# Mutating a minibinder against ribosomal protein bL21

The target was large ribosomal subunit protein bL21 from a Planctomycetota bacterium.

Target sequence: MYAVVVDGNKQFVVKAGDVVELDLRHLEPESKLELDRVLLLSNDGKVTIGQPVVAGAKVLATLLEITSEKTRIMKYRRRKNYIRRKGHRQYFSKVRIDEIVVPVA

Starting binder sequence: GILEVIEELAEDGSPEMLEHFFAAAEVAILELEEKLEKAKEEGSEEEVKKVEKEVERDIRKIGRYIEKFYEKYEAKAAAAQ

Backbone model:
């Protein structure tokens, strides 16, 4: 069984036990969270497509840690047509998927 | 293929196409799952990993088309008010 969930502007294909990096949340490790924007579910050949979300479906997760990644941002200065590179650190909330809750028929 | 049909329907977002869009999305998901199952039965470990990655990417794309269809659908509903 898996679900497609939305967090921010990204879609994630998740199943119980997965570890994924989501948009940063200001939560302490071991905090519980719910992802309630489920676009579709698939369980043992049964597919449920959201409109746009599957009503009553949610994904339960636990915050593990804050992670970061350094990226370089291209910044234009219109005058002189040059590119200015700048170091930038992106932060993410690393979570473990605990359970996919399906709606009761 | 079926993904191109889903993309075209999502870009249009016509209310009369709602049932067709979600039926196509369901079929696409089932076909992708079958593709993965066949790879698991017949493929090497490397082939399975490759197919898993491709299937996951395509499933995420279908998710994006669900969102896009609904955005277009709601925009048309709002314009009709």
């Amino acid at each position: 069984m898996y679900a497609v969930v939305v967090d921010g502007n990204k879609q994630f294909v998740v199943k119980a036990g997965d570890v994924v990096e989501l948009d940063l949340r200001h939560l302490e490790p071991e905090s519980k969270l719910e992802l309630d924007r489920v676009l579709l579910l698939s369980n043992d050949g049964k597919v449920t497509i959201g409109q746009p979300v599957v009503a009553g479906a949610k994904v339960l997760a636990t915050l593990l840690e804050i992670t970061s990644e350094k990226t370089r941002i291209m910044k234009y200065r219109r005058r002189k047509n040059y590119i200015r590179r700048k170091g930038h650190r992106q932060y993410f909330s690393k979570v473990r998927i605990d359970e996919i809750v399906v709606p009761v028929a | 293929g079926i993904l191109e049909v889903i993309e075209e329907l999502a870009e249009d977002g016509s209310p009369e196409m709602l049932e067709h869009f979600f039926a196509a999305a369901e079929v696409a998901i089932l076909e992708l799952e079958e593709k993965l199952e066949k790879a698991k039965e017949e493929g090497s470990e490397e082939e399975v990993k490759k197919v898993e990655k491709e299937v996951e990417r395509d499933i995420r794309k279908i998710g994006r088309y669900i969102e896009k269809f609904y955005e277009k659908y709601e925009a048309k509903a709002a314009a009709a008010q």

All structures and outcomes described here were computed from models of the binding interface, and none was measured.

## E56W and Y70R

In the starting binder, which served as the parent sequence, E56 on helix 3 lay against target V13, and Y70 against target Q51 and P52. Once E56W and Y70R were introduced, predicted binding became far weaker, and the parent was kept. W56 added target Y2, but R70 lost target Q51 and sat near target R37. Charge repulsion and looser packing at binder I59 and I66 may have contributed.

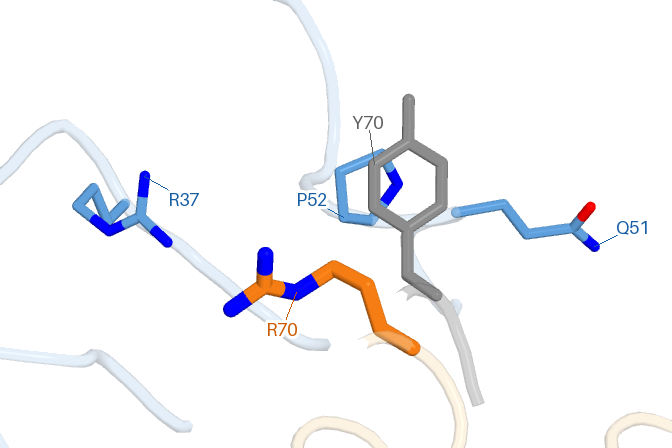
Y70R beside target R37, Q51 and P52, with the old side chain gray, the new one orange and target residues blue. These views use one predicted model apiece and draw its polar contacts as dashes; the text counts only contacts that most of the models share.

## E56W and R60N

Binder E56 and R60, a helical turn apart, touched target V13 and Q11, respectively. The E56W/R60N form was predicted to perform far worse than the parent sequence and was discarded. It could not be placed reliably on the target, so no contacts explained the loss.

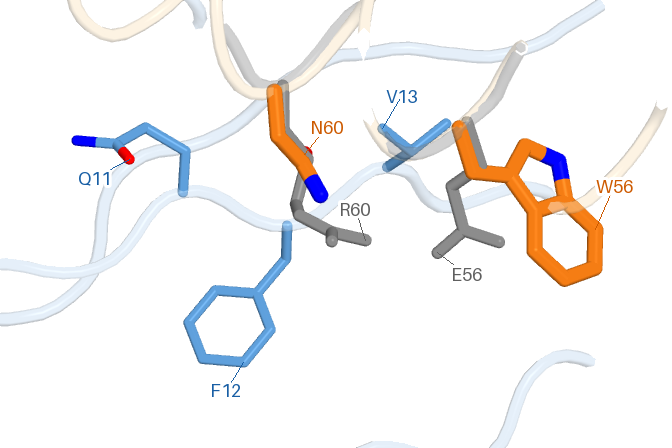
R60N and E56W overlaid on the parent pose, with target Q11, F12 and V13.

## E56L and I59M

Binder E56 shared target V13 with I59, which also met target Y2. E56L with I59M was expected to weaken binding greatly, so neither was retained. Both new side chains contacted target Y2 and V13, but binder E33 lost its hydrogen bond to Y2. Repacking around that tyrosine may have disturbed a useful polar interaction.

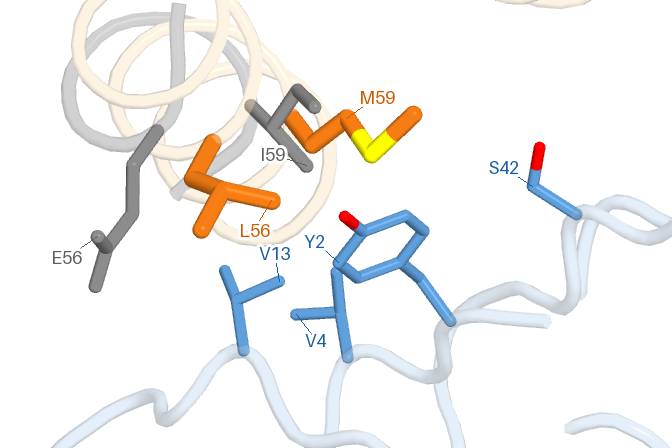
I59M and E56L near target Y2, V4, V13 and S42.

## E33R and R60K

On helix 2, binder E33 hydrogen-bonded to target Y2 and S42, while R60 on helix 3 rested on target Q11. With E33R and R60K in place, modelled binding became much weaker, and the parent stood. No dependable bound arrangement emerged. An arginine side chain cannot accept hydrogen bonds as glutamate does, which offered one possible cause.

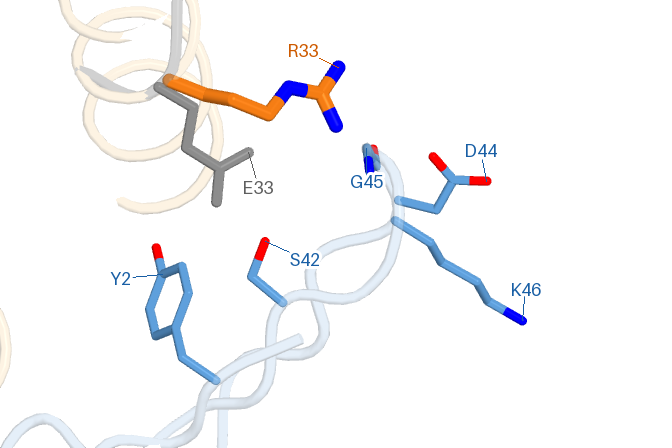
E33R overlaid on the parent pose, with target Y2, S42 and D44.

## E33Y and Y70H

This variant altered both the binder glutamate bonded to target Y2 and S42 and the tyrosine covering target Q51 and P52. In the prediction, the E33Y/Y70H form fared far worse than the parent sequence and was dropped. Its placement was uncertain, so a poor fit of the bulky ring at position 33 remained only a conjecture.

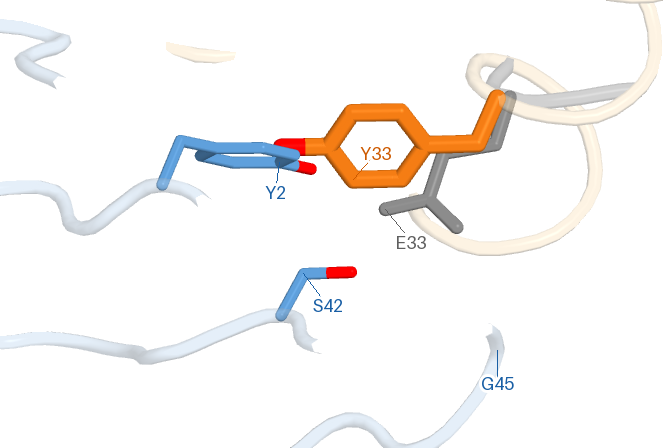
E33Y overlaid on the parent pose, with target Y2, S42 and G45.

## E26F and E56D

Binder E26 on helix 2 leaned on target V47, as E56 did on target V13. E26F with E56D was expected to impair binding severely and was rejected. The model gave no trustworthy complex, leaving it unclear whether the added ring or the shortened acid was responsible.

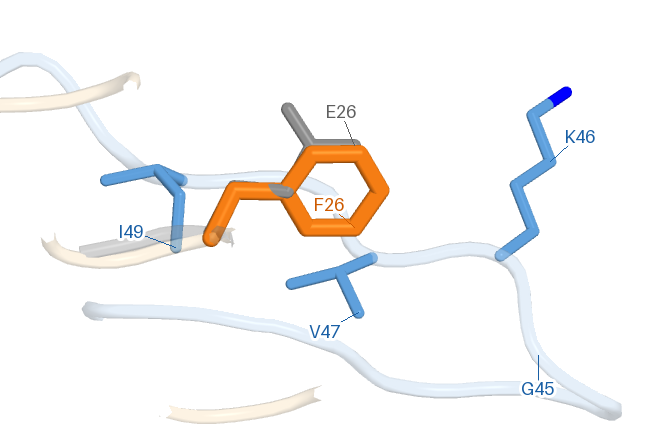
E26F overlaid on the parent pose, with target G45, K46, V47 and I49.

## R60T and E67W

Binder R60 touched target Q11. Further along helix 3, E67 hydrogen-bonded to that glutamine, formed a salt bridge with target R37 and contacted target L39. Once R60T and E67W were introduced, the design became a weaker binder in the model, and the parent remained.

T60 still reached target Q11, and W67 lay against target R37, L39 and P52. The ring's packing apparently did not repay the loss of the polar bonds and of contacts at binder E26 and I66.

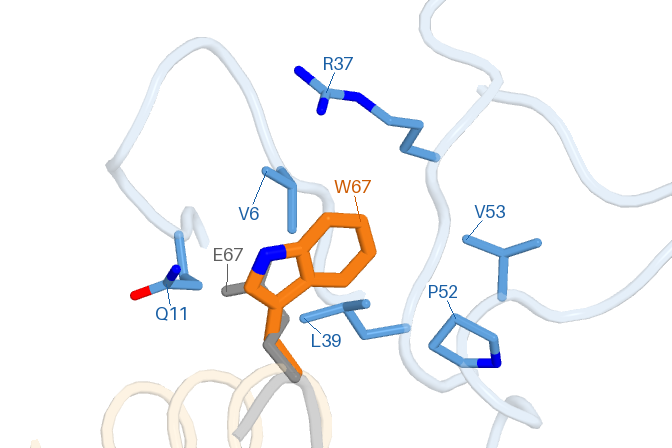
E67W among target Q11, R37, L39 and P52.

## E33Q and I59D

Binder E33 bonded to target Y2 and S42, and I59 nestled against target Y2 and V13. The E33Q/I59D form was computed to perform far worse than the parent sequence and was set aside. No reliable structure was available to show why, although burying a charged aspartate against nonpolar side chains is generally costly.

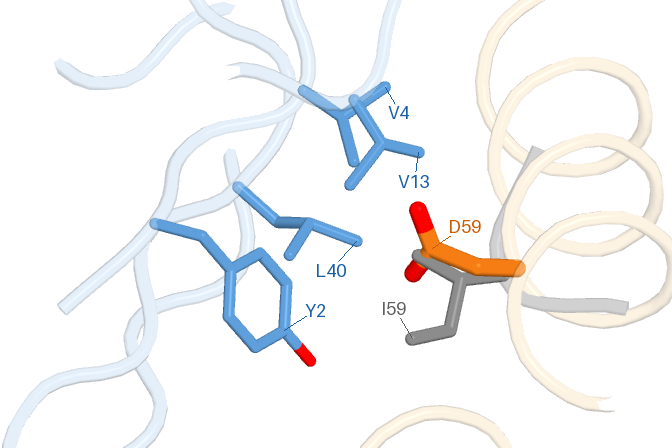
I59D overlaid on the parent pose, with target Y2, V4, V13 and L40.

## L18Y and F22K

On helix 2, binder L18 had no consistent partner, whereas F22 touched target I49 and Q51. L18Y with F22K was expected to leave binding about as it was, and the parent was kept. Y18 packed against and hydrogen-bonded to target Q51, while K22 retained only target I49. The new bond may have offset losses that included the salt bridge from binder E67 to target R37.

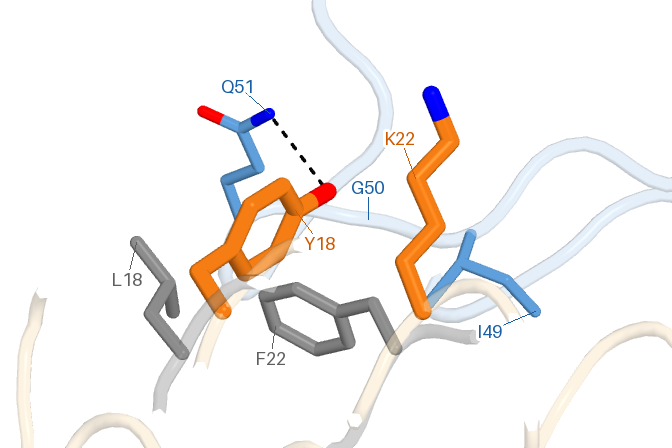
F22K and L18Y beside target I49, G50 and Q51.

## F22L and Y70S

Binder F22 and Y70 both contacted target Q51, along with target I49 and P52, respectively. After F22L and Y70S were introduced, predicted binding became far weaker, and the variant was discarded. L22 kept its predecessor's partners, but S70 reached only target P52. Loss of the broad tyrosine ring was the likelier cause.

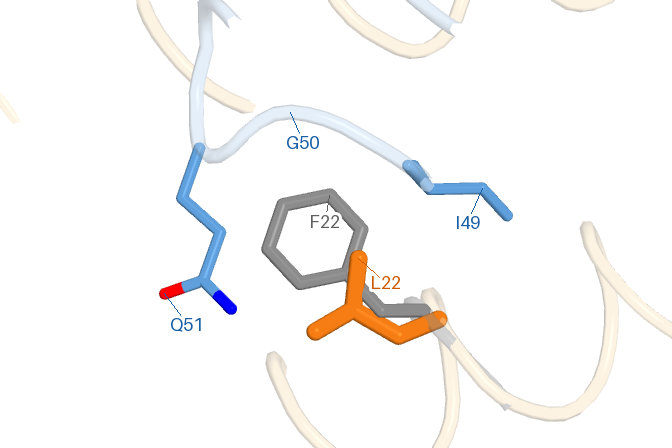
F22L beside target I49, G50 and Q51.

## I59V and I66Q

Binder I59 met target Y2 and V13, while I66 occupied a nonpolar patch formed by target L40, I49 and P52. The I59V/I66Q form performed far worse than the parent sequence in the model and was dropped. The binder adopted a different pose, with neither new residue in steady contact. Shrinking one hydrophobic anchor and making the other polar probably undermined the original fit.

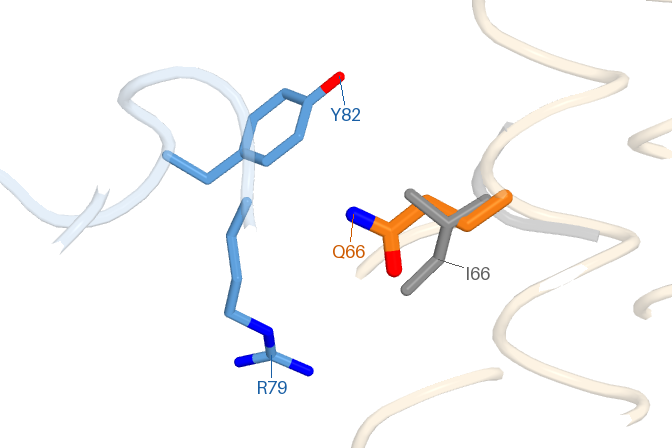
I66Q with target R79 and Y82, the parent binder overlaid on the variant's pose.

## L18K and L30Y

Binder L18 lacked a stable contact, and L30, also on helix 2, touched target G45 and V47. L18K with L30Y was expected to make little difference to binding, so the parent stood. K18 only grazed target Q51, and Y30 kept target V47, suggesting that these positions tolerated some variation.

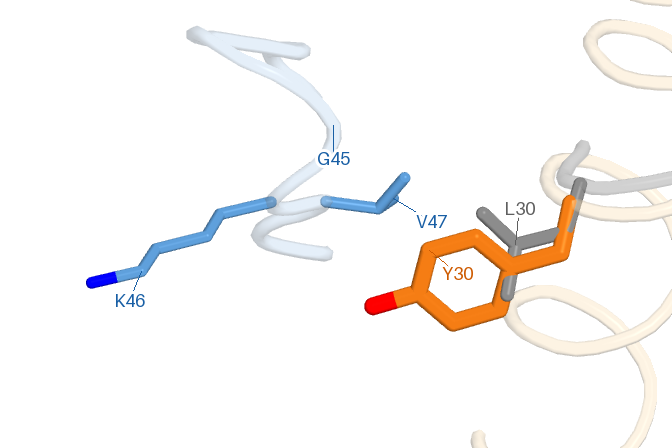
L30Y near target G45, K46 and V47.

## F22L and I59L

Binder F22 lay against target I49 and Q51, and I59 against target Y2 and V13. Once F22L and I59L were introduced, the design became a tighter binder in the prediction and took over as the parent sequence.

L59 kept the same partners, and L22 retained target I49. Binder I29 also reached I49, while E26 lost target V47. The leucines may have let the helices settle more comfortably, although neither mutation was tested alone.

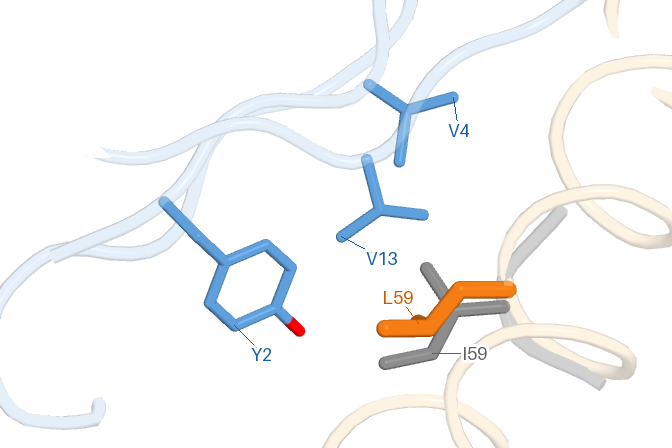
I59L beside target Y2, V4 and V13.

## L59F and R60S

In the new parent, binder L59 contacted target Y2 and V13, and R60 contacted target Q11. The L59F/R60S form was predicted to perform far worse and was rejected. The binder shifted, F59 traded target Y2 for L40, and S60 scarcely reached the target. Binder E33 also lost its hold on target Y2. The phenyl ring may have been too large for this site, and serine too short for its own.

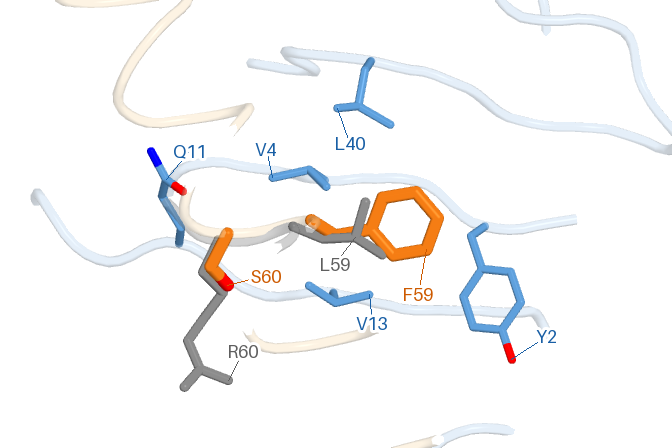
L59F and R60S with target Y2, V4, Q11, V13 and L40.

## I29V and E67R

Binder I29 on helix 2 touched target L40, V47 and I49, while E67 engaged target Q11, R37 and L39. I29V with E67R was expected to improve binding, and both entered the parent sequence.

V29 gave up target I49, but binder A25 now met it, and binder L22 and E26 regained target Q51 and V47. R67 lay along target V6 and L39. Closer packing may have outweighed both the lost salt bridge and the positive charge now near target R37.

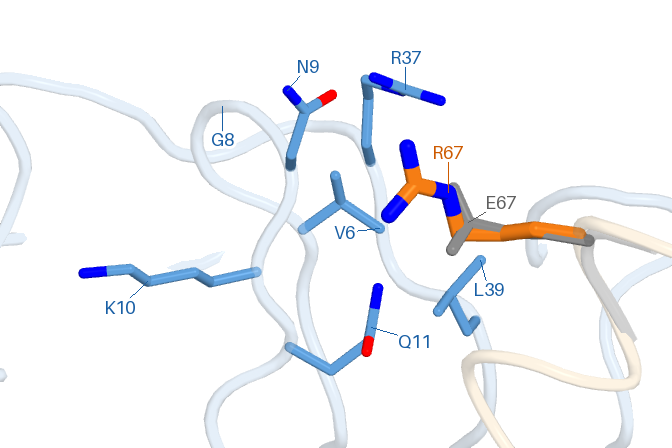
E67R among target V6, Q11, R37 and L39.

## R60M and Y73M

Binder R60 rested on target Q11, whereas Y73, late in helix 3, had no lasting contact. With R60M and Y73M introduced, modelled binding became tighter, and the variant became the parent sequence.

M60 spread across target Q11, F12 and V13 and formed a backbone hydrogen bond with Q11. Binder R64 exchanged its packing on Q11 for a backbone hydrogen bond too. Since M73 remained unengaged, a closer fit at position 60 was the plausible, though untested, explanation.

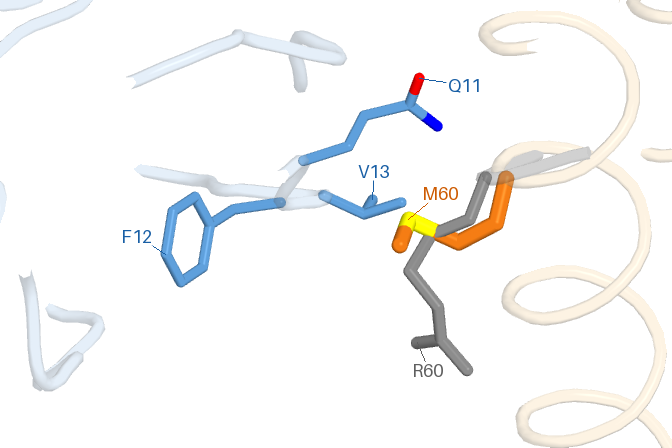
R60M beside target Q11, F12 and V13.

## R64M and E74M

On helix 3, binder R64 made a backbone hydrogen bond with target Q11, and E74 had no regular partner. The R64M/E74M form was predicted to perform on a par with the parent sequence and was not adopted. M64 preserved the bond and M74 gained no contact, suggesting that neither original side chain contributed much.

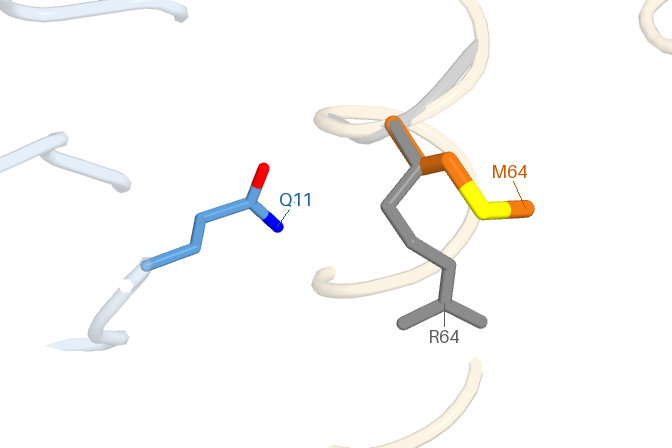
R64M beside target Q11.

## E37R and R64M

Binder E37 on helix 2 did not consistently touch the target, while R64 bonded to target Q11. E37R with R64M was expected to leave binding essentially unchanged, and the parent was retained. The binder's new R37 found no partner, and the backbone bond at position 64 again survived, apparently without needing arginine.

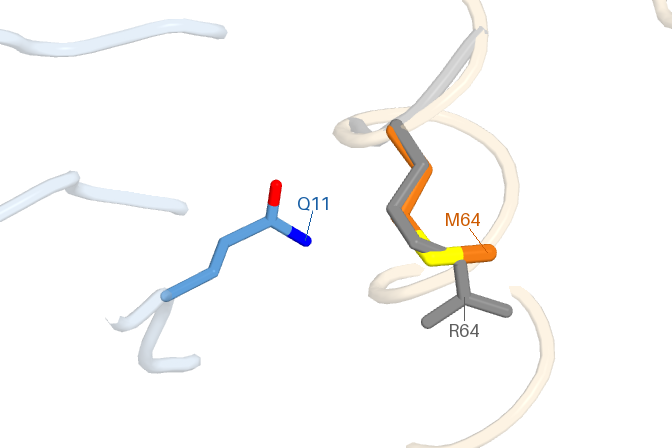
R64M with target Q11.

## The resulting design

The best design carried F22L, I29V, I59L, R60M, E67R and Y73M. Its interface was modelled with confidence, and its predicted binding was far better than that of the starting binder.

Final binder sequence: GILEVIEELAEDGSPEMLEHFLAAAEVAVLELEEKLEKAKEEGSEEEVKKVEKEVERDLMKIGRYIRKFYEKMEAKAAAAQ

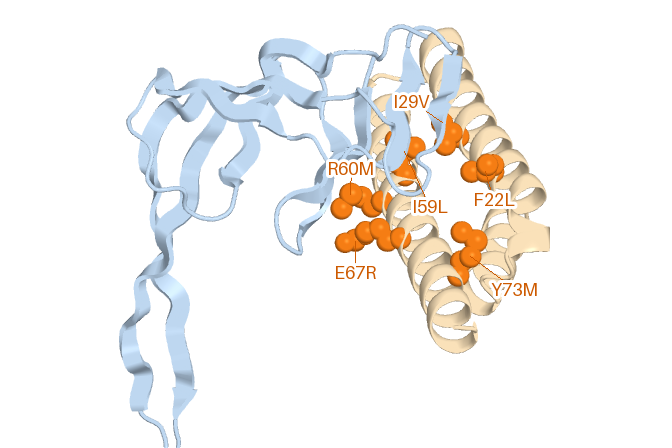
The final complex, with the target pale blue, the binder pale orange and side chains that differ from the start as orange spheres.

## What the target wants from a binder

The predictions favored two helices laying medium-sized nonpolar side chains across the target's strands. Binder L22, A25 and V29 covered target I49 and V47, L59 met target Y2 and V13, M60 followed target Q11 to V13, and I66 sat among target L39, L40, I49 and P52. They also favored keeping binder E33 for hydrogen bonds to target Y2 and S42, E56 beside target V13, and the Y70 ring over target Q51 and P52. At binder position 67, a long arginine that packed on target V6 and L39 and bonded to Q11 served without a salt bridge. Binder positions 18, 30, 37, 64 and 74 appeared tolerant.

Because mutations came in pairs, individual preferences remained inferences. With that caution, the predictions argued against replacing binder E33, E56 or Y70, making position 66 polar, placing a short polar residue at 60, or straying from leucine or isoleucine at 59.